The target was ribosome maturation factor RimP from Fokinia: MQYNAIFKLRSEEIIFNILSAALLSMNYEIVRIRIGNNTHVEILVERVTGEAISIDETAEIARYIKPLLYQGNAILLHEQNFSPANYSYDVSSCGVEKPLTREKDLLRAIGKRVSVKLYRSIIDQNRSKLKKLEGELLKLTDTAITIQYNSAEINVPFDNISDIILVYIPWKTKK

The starting design was a 64-residue minibinder: EPPYRFRVRILDDDDYLEYIIESPDGRRVVFYGRSRDRDRIRVRDDEIDVESDDGDEFRFRIRL

Co-folded model of the target and the binder:
């Protein structure tokens, strides 16, 4: 089982499949696609090198989204009750608390502090239920990650990860 | 080179872009341009310079 959290819905997968090849040909990769509650779609993008995109690159990508979707698999999207014309599209860089949606993201995050949200609570020894845990990412297997949570190592299966992001120390100091 | 986050949303029948530049501490600047214009936007330290496609220039200052 490979880790993949770029998309979670069939409609998001279809959008990814339409956009991914075009963006890759321009040296961009999609980090995450989410269809929101108010008819908007959020698309997180980075350069294939892993570098953050500039504001100009973000705007250029935004100009391509609807045209690509109109040319793509409109029948498949309509079968999912998704009409591209009814949505707004937000293209963004990942920011400092980057979502870890690909196996390479997890690998690069080993040794770093992450925040994990869970679908199903877990129980720490002598503790209440946890739906969220924050700690150092120690390692990953084919099916799970291991997090240093306080004094304990906690194993989290991929299918229980609702969300995982890098934790960032603010770039300017407290004042 | 603060690690800014950039967001762009296309608006109003694809006529306008909404630009959002966000600092790590959550301060943000929002501004607009025409979708068809390829405005040049430069971000440095605490300033954003916009040169419109027709040659107009605007400068904004953000404090981080």
């Amino acid at each position: 089982m490979q880790y993949n959290a770029i998309f979670k819905l069939r409609s998001e997968e279809i959008i990814f499949n339409i956009l991914s090849a075009a963006l890759l040909s321009m040296n961009y990769e999609i980090v995450r696609i989410r269809i929101g509650n108010n008819t908007h779609v959020e698309i997180l993008v980075e350069r294939v090198t892993g570098e953050a995109i500039s504001i100009d690159e973000t705007a250029e990508i935004a100009r391509y989204i609807k045209p690509l979707l109109y040319q793509g698999n409109a029948i498949l999207l309509h079968e999912q009750n998704f009409s591209p014309a009814n949505y707004s599209y937000d293209v963004s860089s990942c920011g400092v608390e980057k979502p870890l949606t690909r196996e390479k993201d997890l690998l690069r995050a080993i040794g770093k502090r992450v925040s994990v949200k869970l679908y199903r609570s877990i129980i720490d020894q002598n503790r209440s239920k946890l739906k969220k845990l924050e700690g150092e990412l120690l390692k990953l297997t084919d099916t799970a990650i291991t997090i240093q949570y306080n004094s304990a190592e906690i194993n989290v299966p991929f299918d229980n990860i609702s969300d995982i992001i890098l934790v960032y120390i603010p770039w300017k100091t407290k004042k | 080179e603060p690690p800014y986050r950039f967001r762009v949303r296309i608006l109003d029948d694809d006529d306008y872009l909404e630009y959002i530049i966000e600092s790590p501490d959550g301060r943000r600047v929002v501004f607009y341009g025409r979708s068809r214009d390829r405005d040049r936007i430069r971000v440095r330290d605490d300033e954003i310079d916009v040169e419109s496609d027709d040659g107009d220039e605007f400068r904004f200052r953000i404090r981080l």

The site combined a target strand, spanning S88 to S92, with the neighbouring helical surface from I55 to Y70. The binder's first strand paired with the target's, using backbone hydrogen bonds from F6, V8 and I10 to target S93, V91 and Y89. Binder R7 and R9 formed salt bridges with target D90, while binder Y19 and I41 rested against target I55. All structures and binding outcomes here came from computational prediction, and none was measured.

The first mutant combined Y32R, S35E and D39T, and according to the prediction it held the target better. In a binder loop, S35 had made a backbone hydrogen bond to target R63. Glutamate instead lay against target K66 and formed a salt bridge, while binder D14 lost its own bridge to that lysine. Binder I10 gained packing against target I65, K66 and Y89. Position 32 had no steady contact, and 39 only grazed target D56. The new charge pair was a plausible contributor, though no change could be credited alone. All three entered the working design.

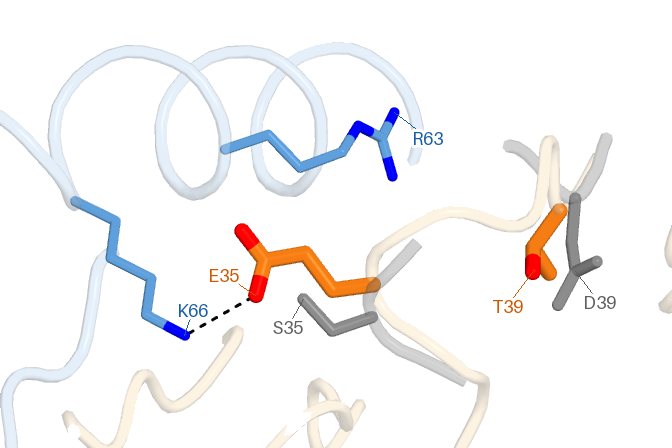
S35E and D39T near target R63 and K66, with old side chains gray, new ones orange and target residues blue. Each close-up shows one of several predicted models, with close polar atoms joined by dashes; the discussion ignores those that don't recur across predictions.

Bearing V8T, the binder was predicted to bind less strongly. Valine, in the pairing strand, had packed against target T58, A59 and A62. Threonine kept that packing and added hydrogen bonds to T58 and the backbone of A59. A hydroxyl gives up water when buried, and in this largely nonpolar patch the new bonds probably failed to repay the cost. Valine stayed.

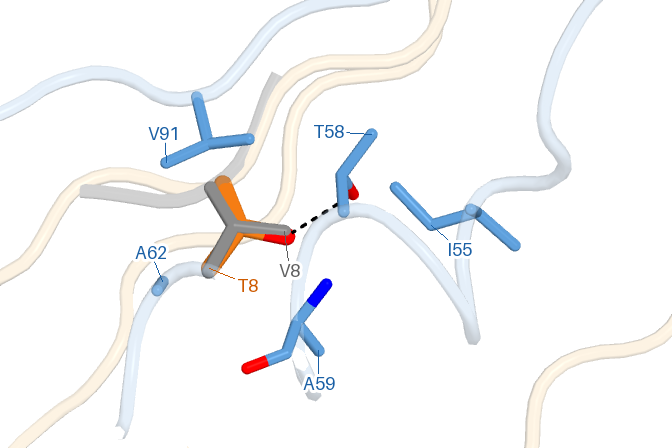
V8T with target I55, T58, A59, A62 and V91.

By the model's reckoning, V29A bound about as well as the working design. Neither side chain, in the binder's third strand, had a steady target contact, and the change was not kept.

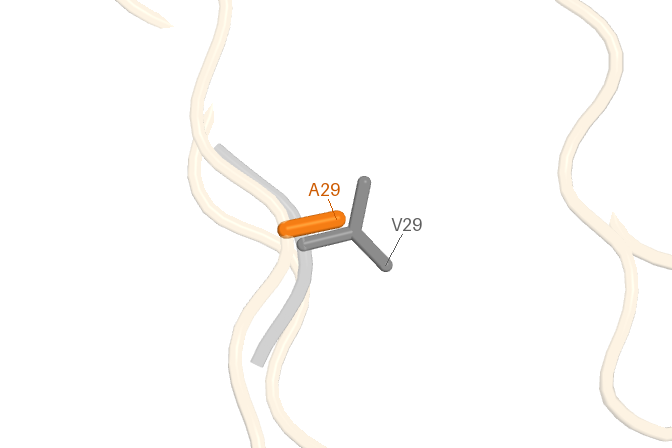
V29A, with no target residue close enough to draw.

D12P was predicted to improve the binder's hold. In the loop after the pairing strand, aspartate had packed against target Y70 and made a backbone hydrogen bond to it. Proline lay against target Y87 and S88 instead, and binder L11 lost contacts with K66 and S88. The ring restricts the backbone and may have settled the loop beside the target strand. P12 joined the working design.

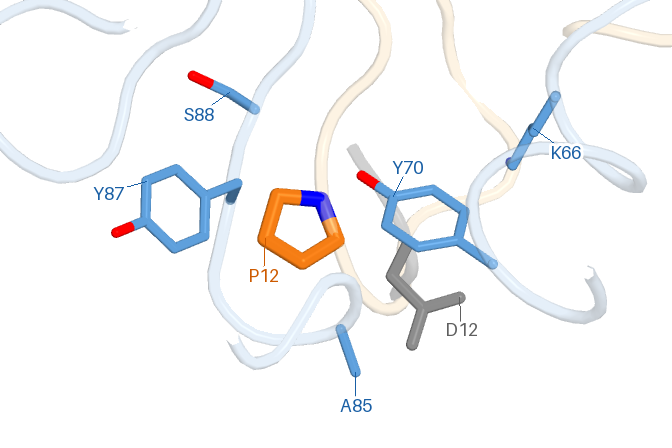
D12P with target K66, Y70, A85, Y87 and S88.

With D37H, computed binding was essentially unchanged. Both residues only brushed target R63 from a binder loop, so the negative charge apparently contributed little. Aspartate was retained.

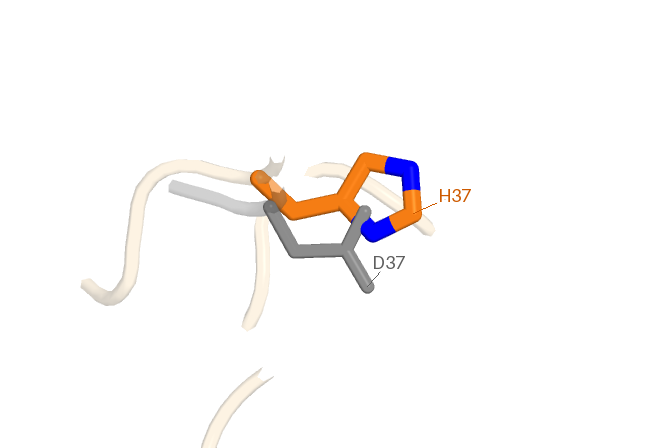
D37H, with no target residue near enough to show.

The model rated E35N a far weaker binder than the working design. Glutamate had packed against target R63 and K66 and formed a salt bridge with the lysine. Shorter, neutral asparagine hardly reached R63. Binder I10 also lost its packing against target A62, I65 and K66, and new contacts to K66 from the loop after it did not compensate. This single change suggested that reach and negative charge mattered at 35, and glutamate stayed.

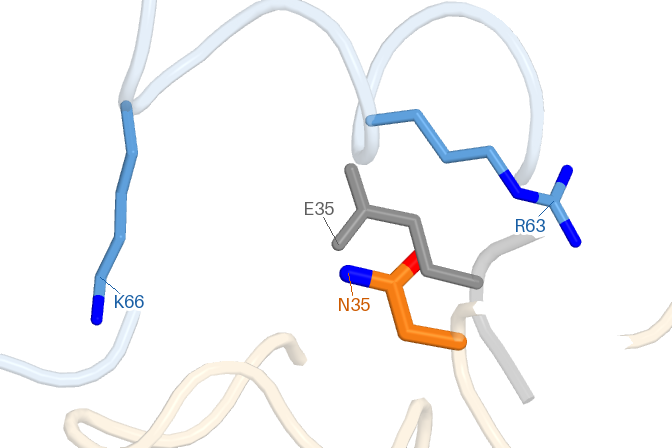
E35N with target R63 and K66.

Together, V8E, D15E and T39E were predicted to hold the target far worse. The model could not place this mutant confidently, so its contacts could not be read. Binder D15 and T39 had been marginal, whereas V8 had sat against target T58, A59 and A62. Burying a charge there was the likeliest cause, in keeping with V8T, but it was not tested alone. None was kept.

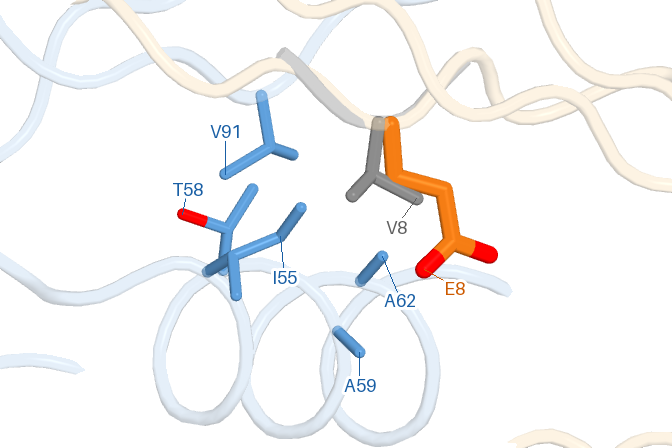
V8E with target I55, T58, A59, A62 and V91.

Carrying I41T, the binder had about the same predicted strength. Isoleucine, in the fourth strand, had packed on target I55. Threonine preserved that contact and hydrogen-bonded to target D56 through both backbone and side chain, and binder T39 also bonded to D56. The added bonds may merely have offset a smaller nonpolar surface. Isoleucine remained.

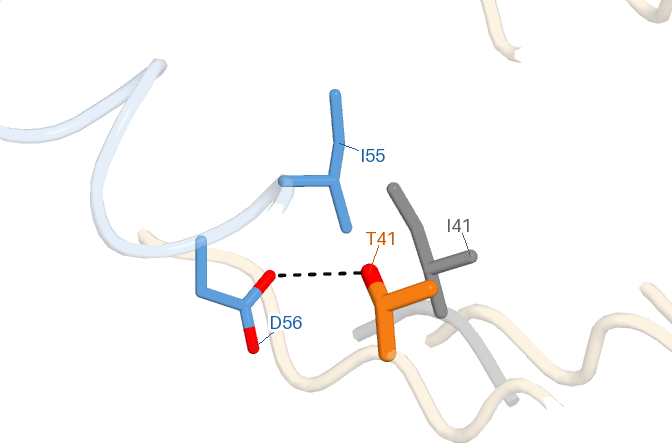
I41T with target I55 and D56.

The mutant with P3G, V29A and D37H was computed to match the working design. Glycine gave up most of proline's packing on target V96, position 29 stayed clear of the target, and 37 still only skimmed R63. The V96 contact therefore seemed dispensable. The set was not adopted.

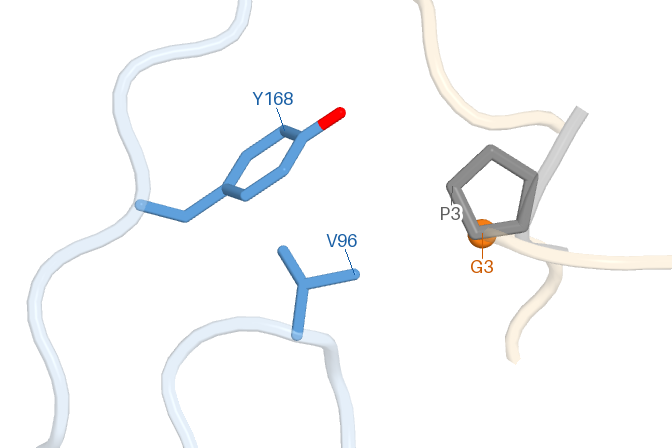
P3G with target V96 and Y168.

According to the prediction, G33I gave a better hold on the target. Neither residue made steady target contact from the third strand, although binder I41 gained a backbone hydrogen bond to target D56. Isoleucine suits a strand much better than flexible glycine does, so it may have steadied the binder's sheet. I33 was carried forward.

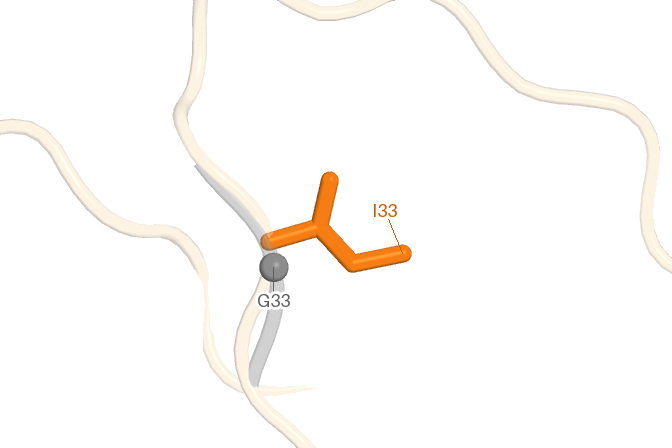
G33I, with no target residue within drawing range.

With I10W, T39G and R40K, the binder was expected to bind less strongly. Isoleucine had fitted among target A62, I65, K66, Y70 and Y89. Tryptophan kept the strand pairing and reached L69 and V91, but left Y70, and binder I41 lost its backbone bond to D56. Positions 39 and 40 remained marginal. The large ring may have fitted poorly, or glycine may have loosened the fourth strand. All three were dropped.

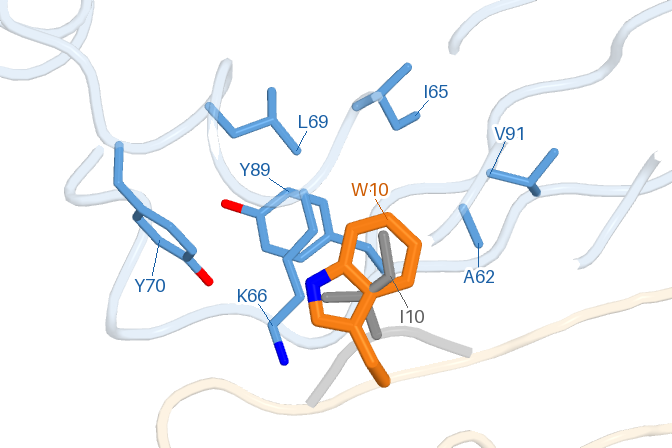
I10W with target A62, I65, K66, L69, Y70, Y89 and V91.

By the model's reckoning, D49S was a stronger binder than the working design. Neither residue, in the binder's fifth strand, steadily touched the target, so the contacts did not explain the gain. S49 was kept.

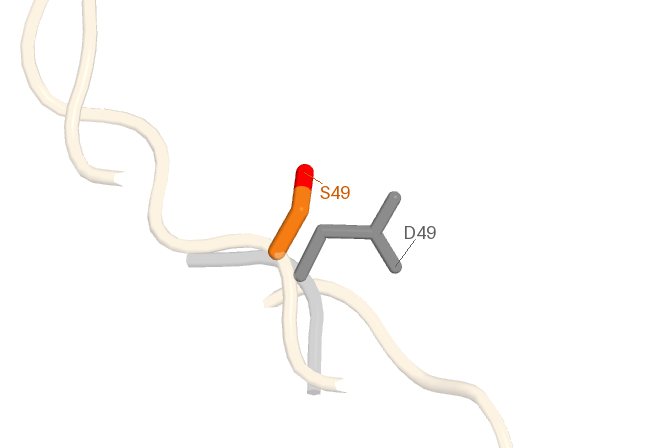
D49S, with no target residue close enough to draw.

L11Q left the predicted hold much as it was. Both side chains barely met target Y70 and S88, and new packing of binder P12 on target N86 and binder L17 on target R63 brought no clear benefit. Leucine stayed in this loop position.

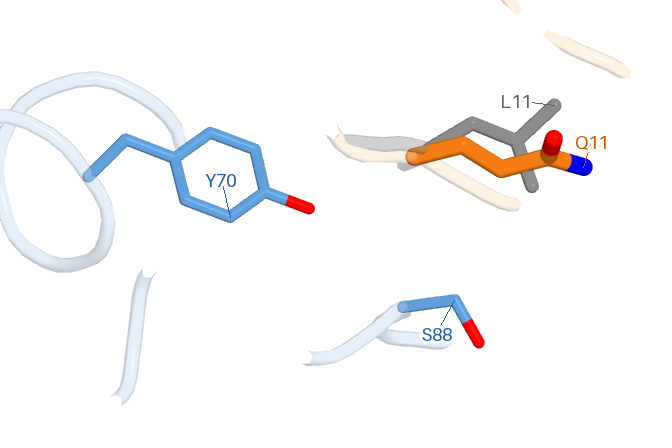
L11Q with target Y70 and S88.

Bearing P12D, L17F and I41F, the binder was predicted to bind far less strongly. Aspartate abandoned target Y87 and S88 for Y70, undoing an earlier gain. In the second strand, F17 pressed on target A62 and R63, which leucine had only grazed. F41 kept isoleucine's contacts, and binder R7 lost its salt bridge to target D90. Losing proline probably hurt, but the two rings' share could not be separated. The set was discarded.

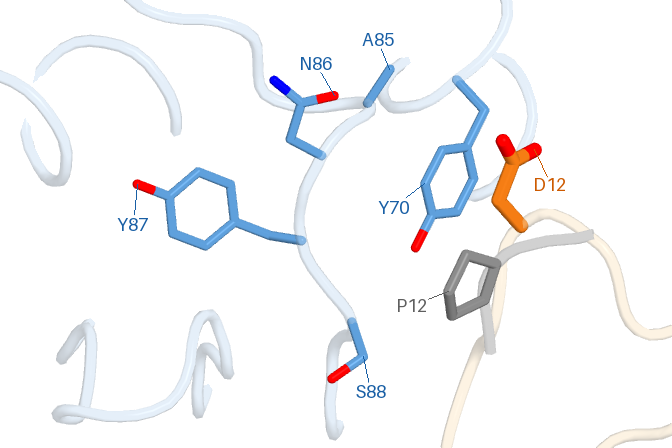
P12D with target Y70, A85, N86, Y87 and S88.

The model judged I41L weaker than the working design. Leucine kept both the packing on target I55 and the backbone bond to D56, so the contacts offered no explanation. Isoleucine and the tolerated threonine both branch at the beta carbon, a shape that favors strands, whereas leucine and phenylalanine do not. That shape may have mattered, and isoleucine stayed.

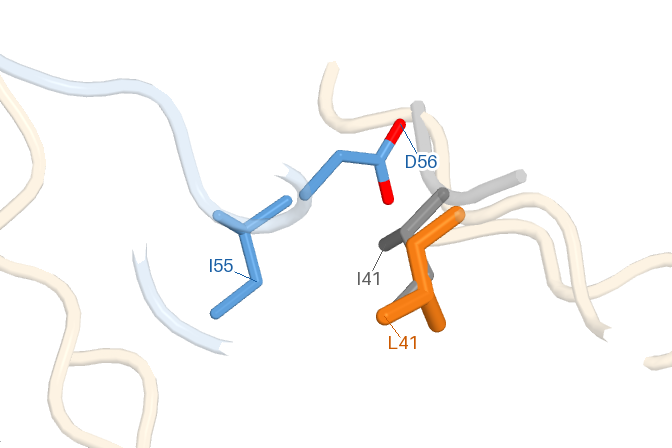
I41L with target I55 and D56.

According to the prediction, R40V held the target no better or worse. Both residues scarcely touched target D56 from the fourth strand, so the positive charge appeared unnecessary. Binder P3 gained packing on target Y168, and binder R38 on target R63, to no clear effect. The change was not kept.

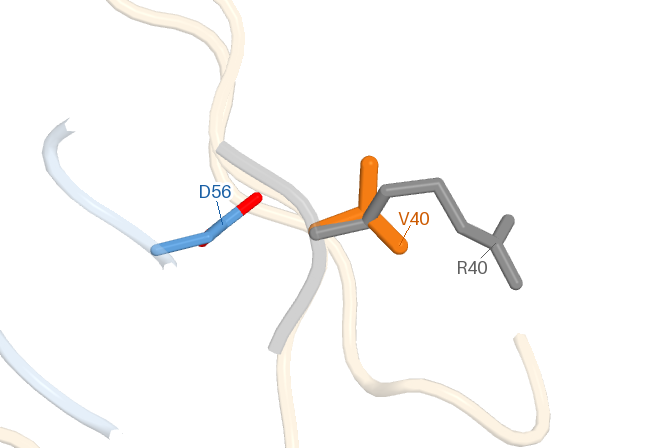
R40V with target D56.

With R40Y, the binder was modelled as binding less strongly. Tyrosine, like arginine and valine, barely reached target D56, and the contacts did not account for the loss. Arginine remained.

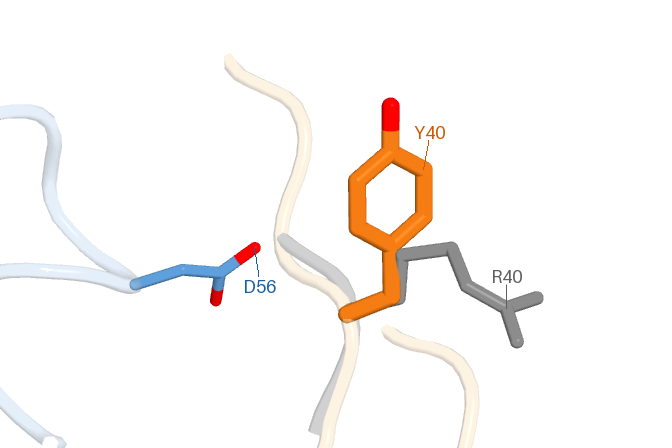
R40Y with target D56.

The combination of D37H, I41T and I48V was computed to bind about as well as the working design. Histidine preserved a backbone hydrogen bond to target R63, binder T41 and T39 again bonded to target D56, and position 48 made no steady contact. Binder L17 gained packing on target A62, while binder I10 lost it on I65. Once more, extra bonds to D56 came without a gain, and the set was not adopted.

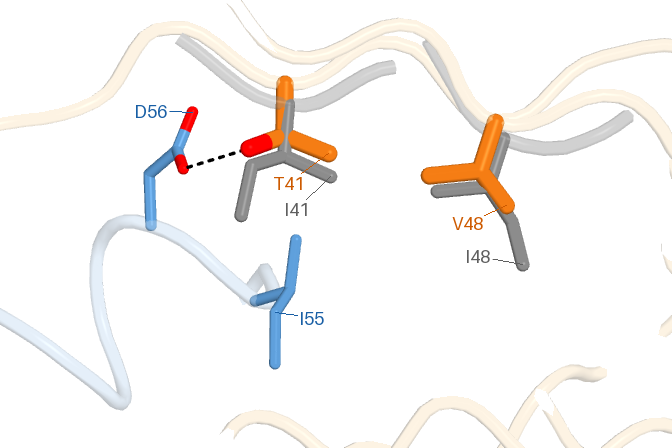
I41T and I48V with target I55 and D56.

The best design carried D12P, Y32R, G33I, S35E, D39T and D49S. It had a confidently modelled interface and was predicted to bind far better than the start: EPPYRFRVRILPDDDYLEYIIESPDGRRVVFRIRERDRTRIRVRDDEISVESDDGDEFRFRIRL

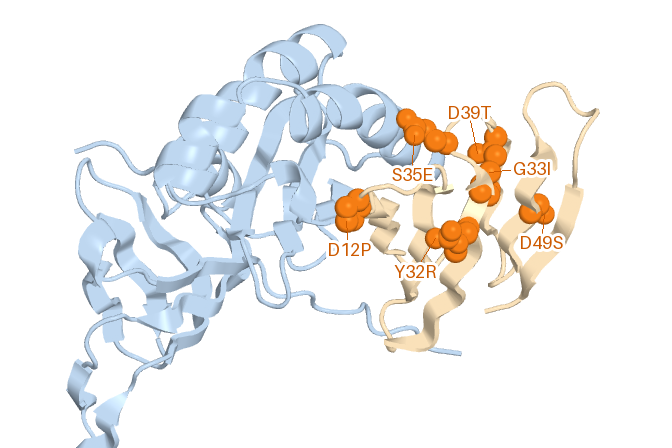
The whole final complex, with the target pale blue, the binder pale orange and side chains that differ from the start as orange spheres.

For this target, the predictions favored a binder strand paired with target Y89, V91 and S93, with nonpolar side chains facing the helix. Valine suited binder position 8, against target T58, A59 and A62, and isoleucine served at 10, among I65, K66 and Y89. Binder F6 and Y19 covered target I55, and R7 and R9 paired with target D90, though these four were never varied. The model also favored proline at 12 beside target Y87 and S88, glutamate at 35 to reach target K66, and a beta-branched residue at 41 against target I55. Away from the interface, it preferred isoleucine at 33 and serine at 49.

The predictions argued against a polar side chain at 8, a short neutral one at 35, tyrosine at 40 and leucine at 41. Large rings at 10, 17 and 41 were suspect, but appeared only alongside other changes. Extra hydrogen bonds to target T58 or D56 did not by themselves improve predicted binding.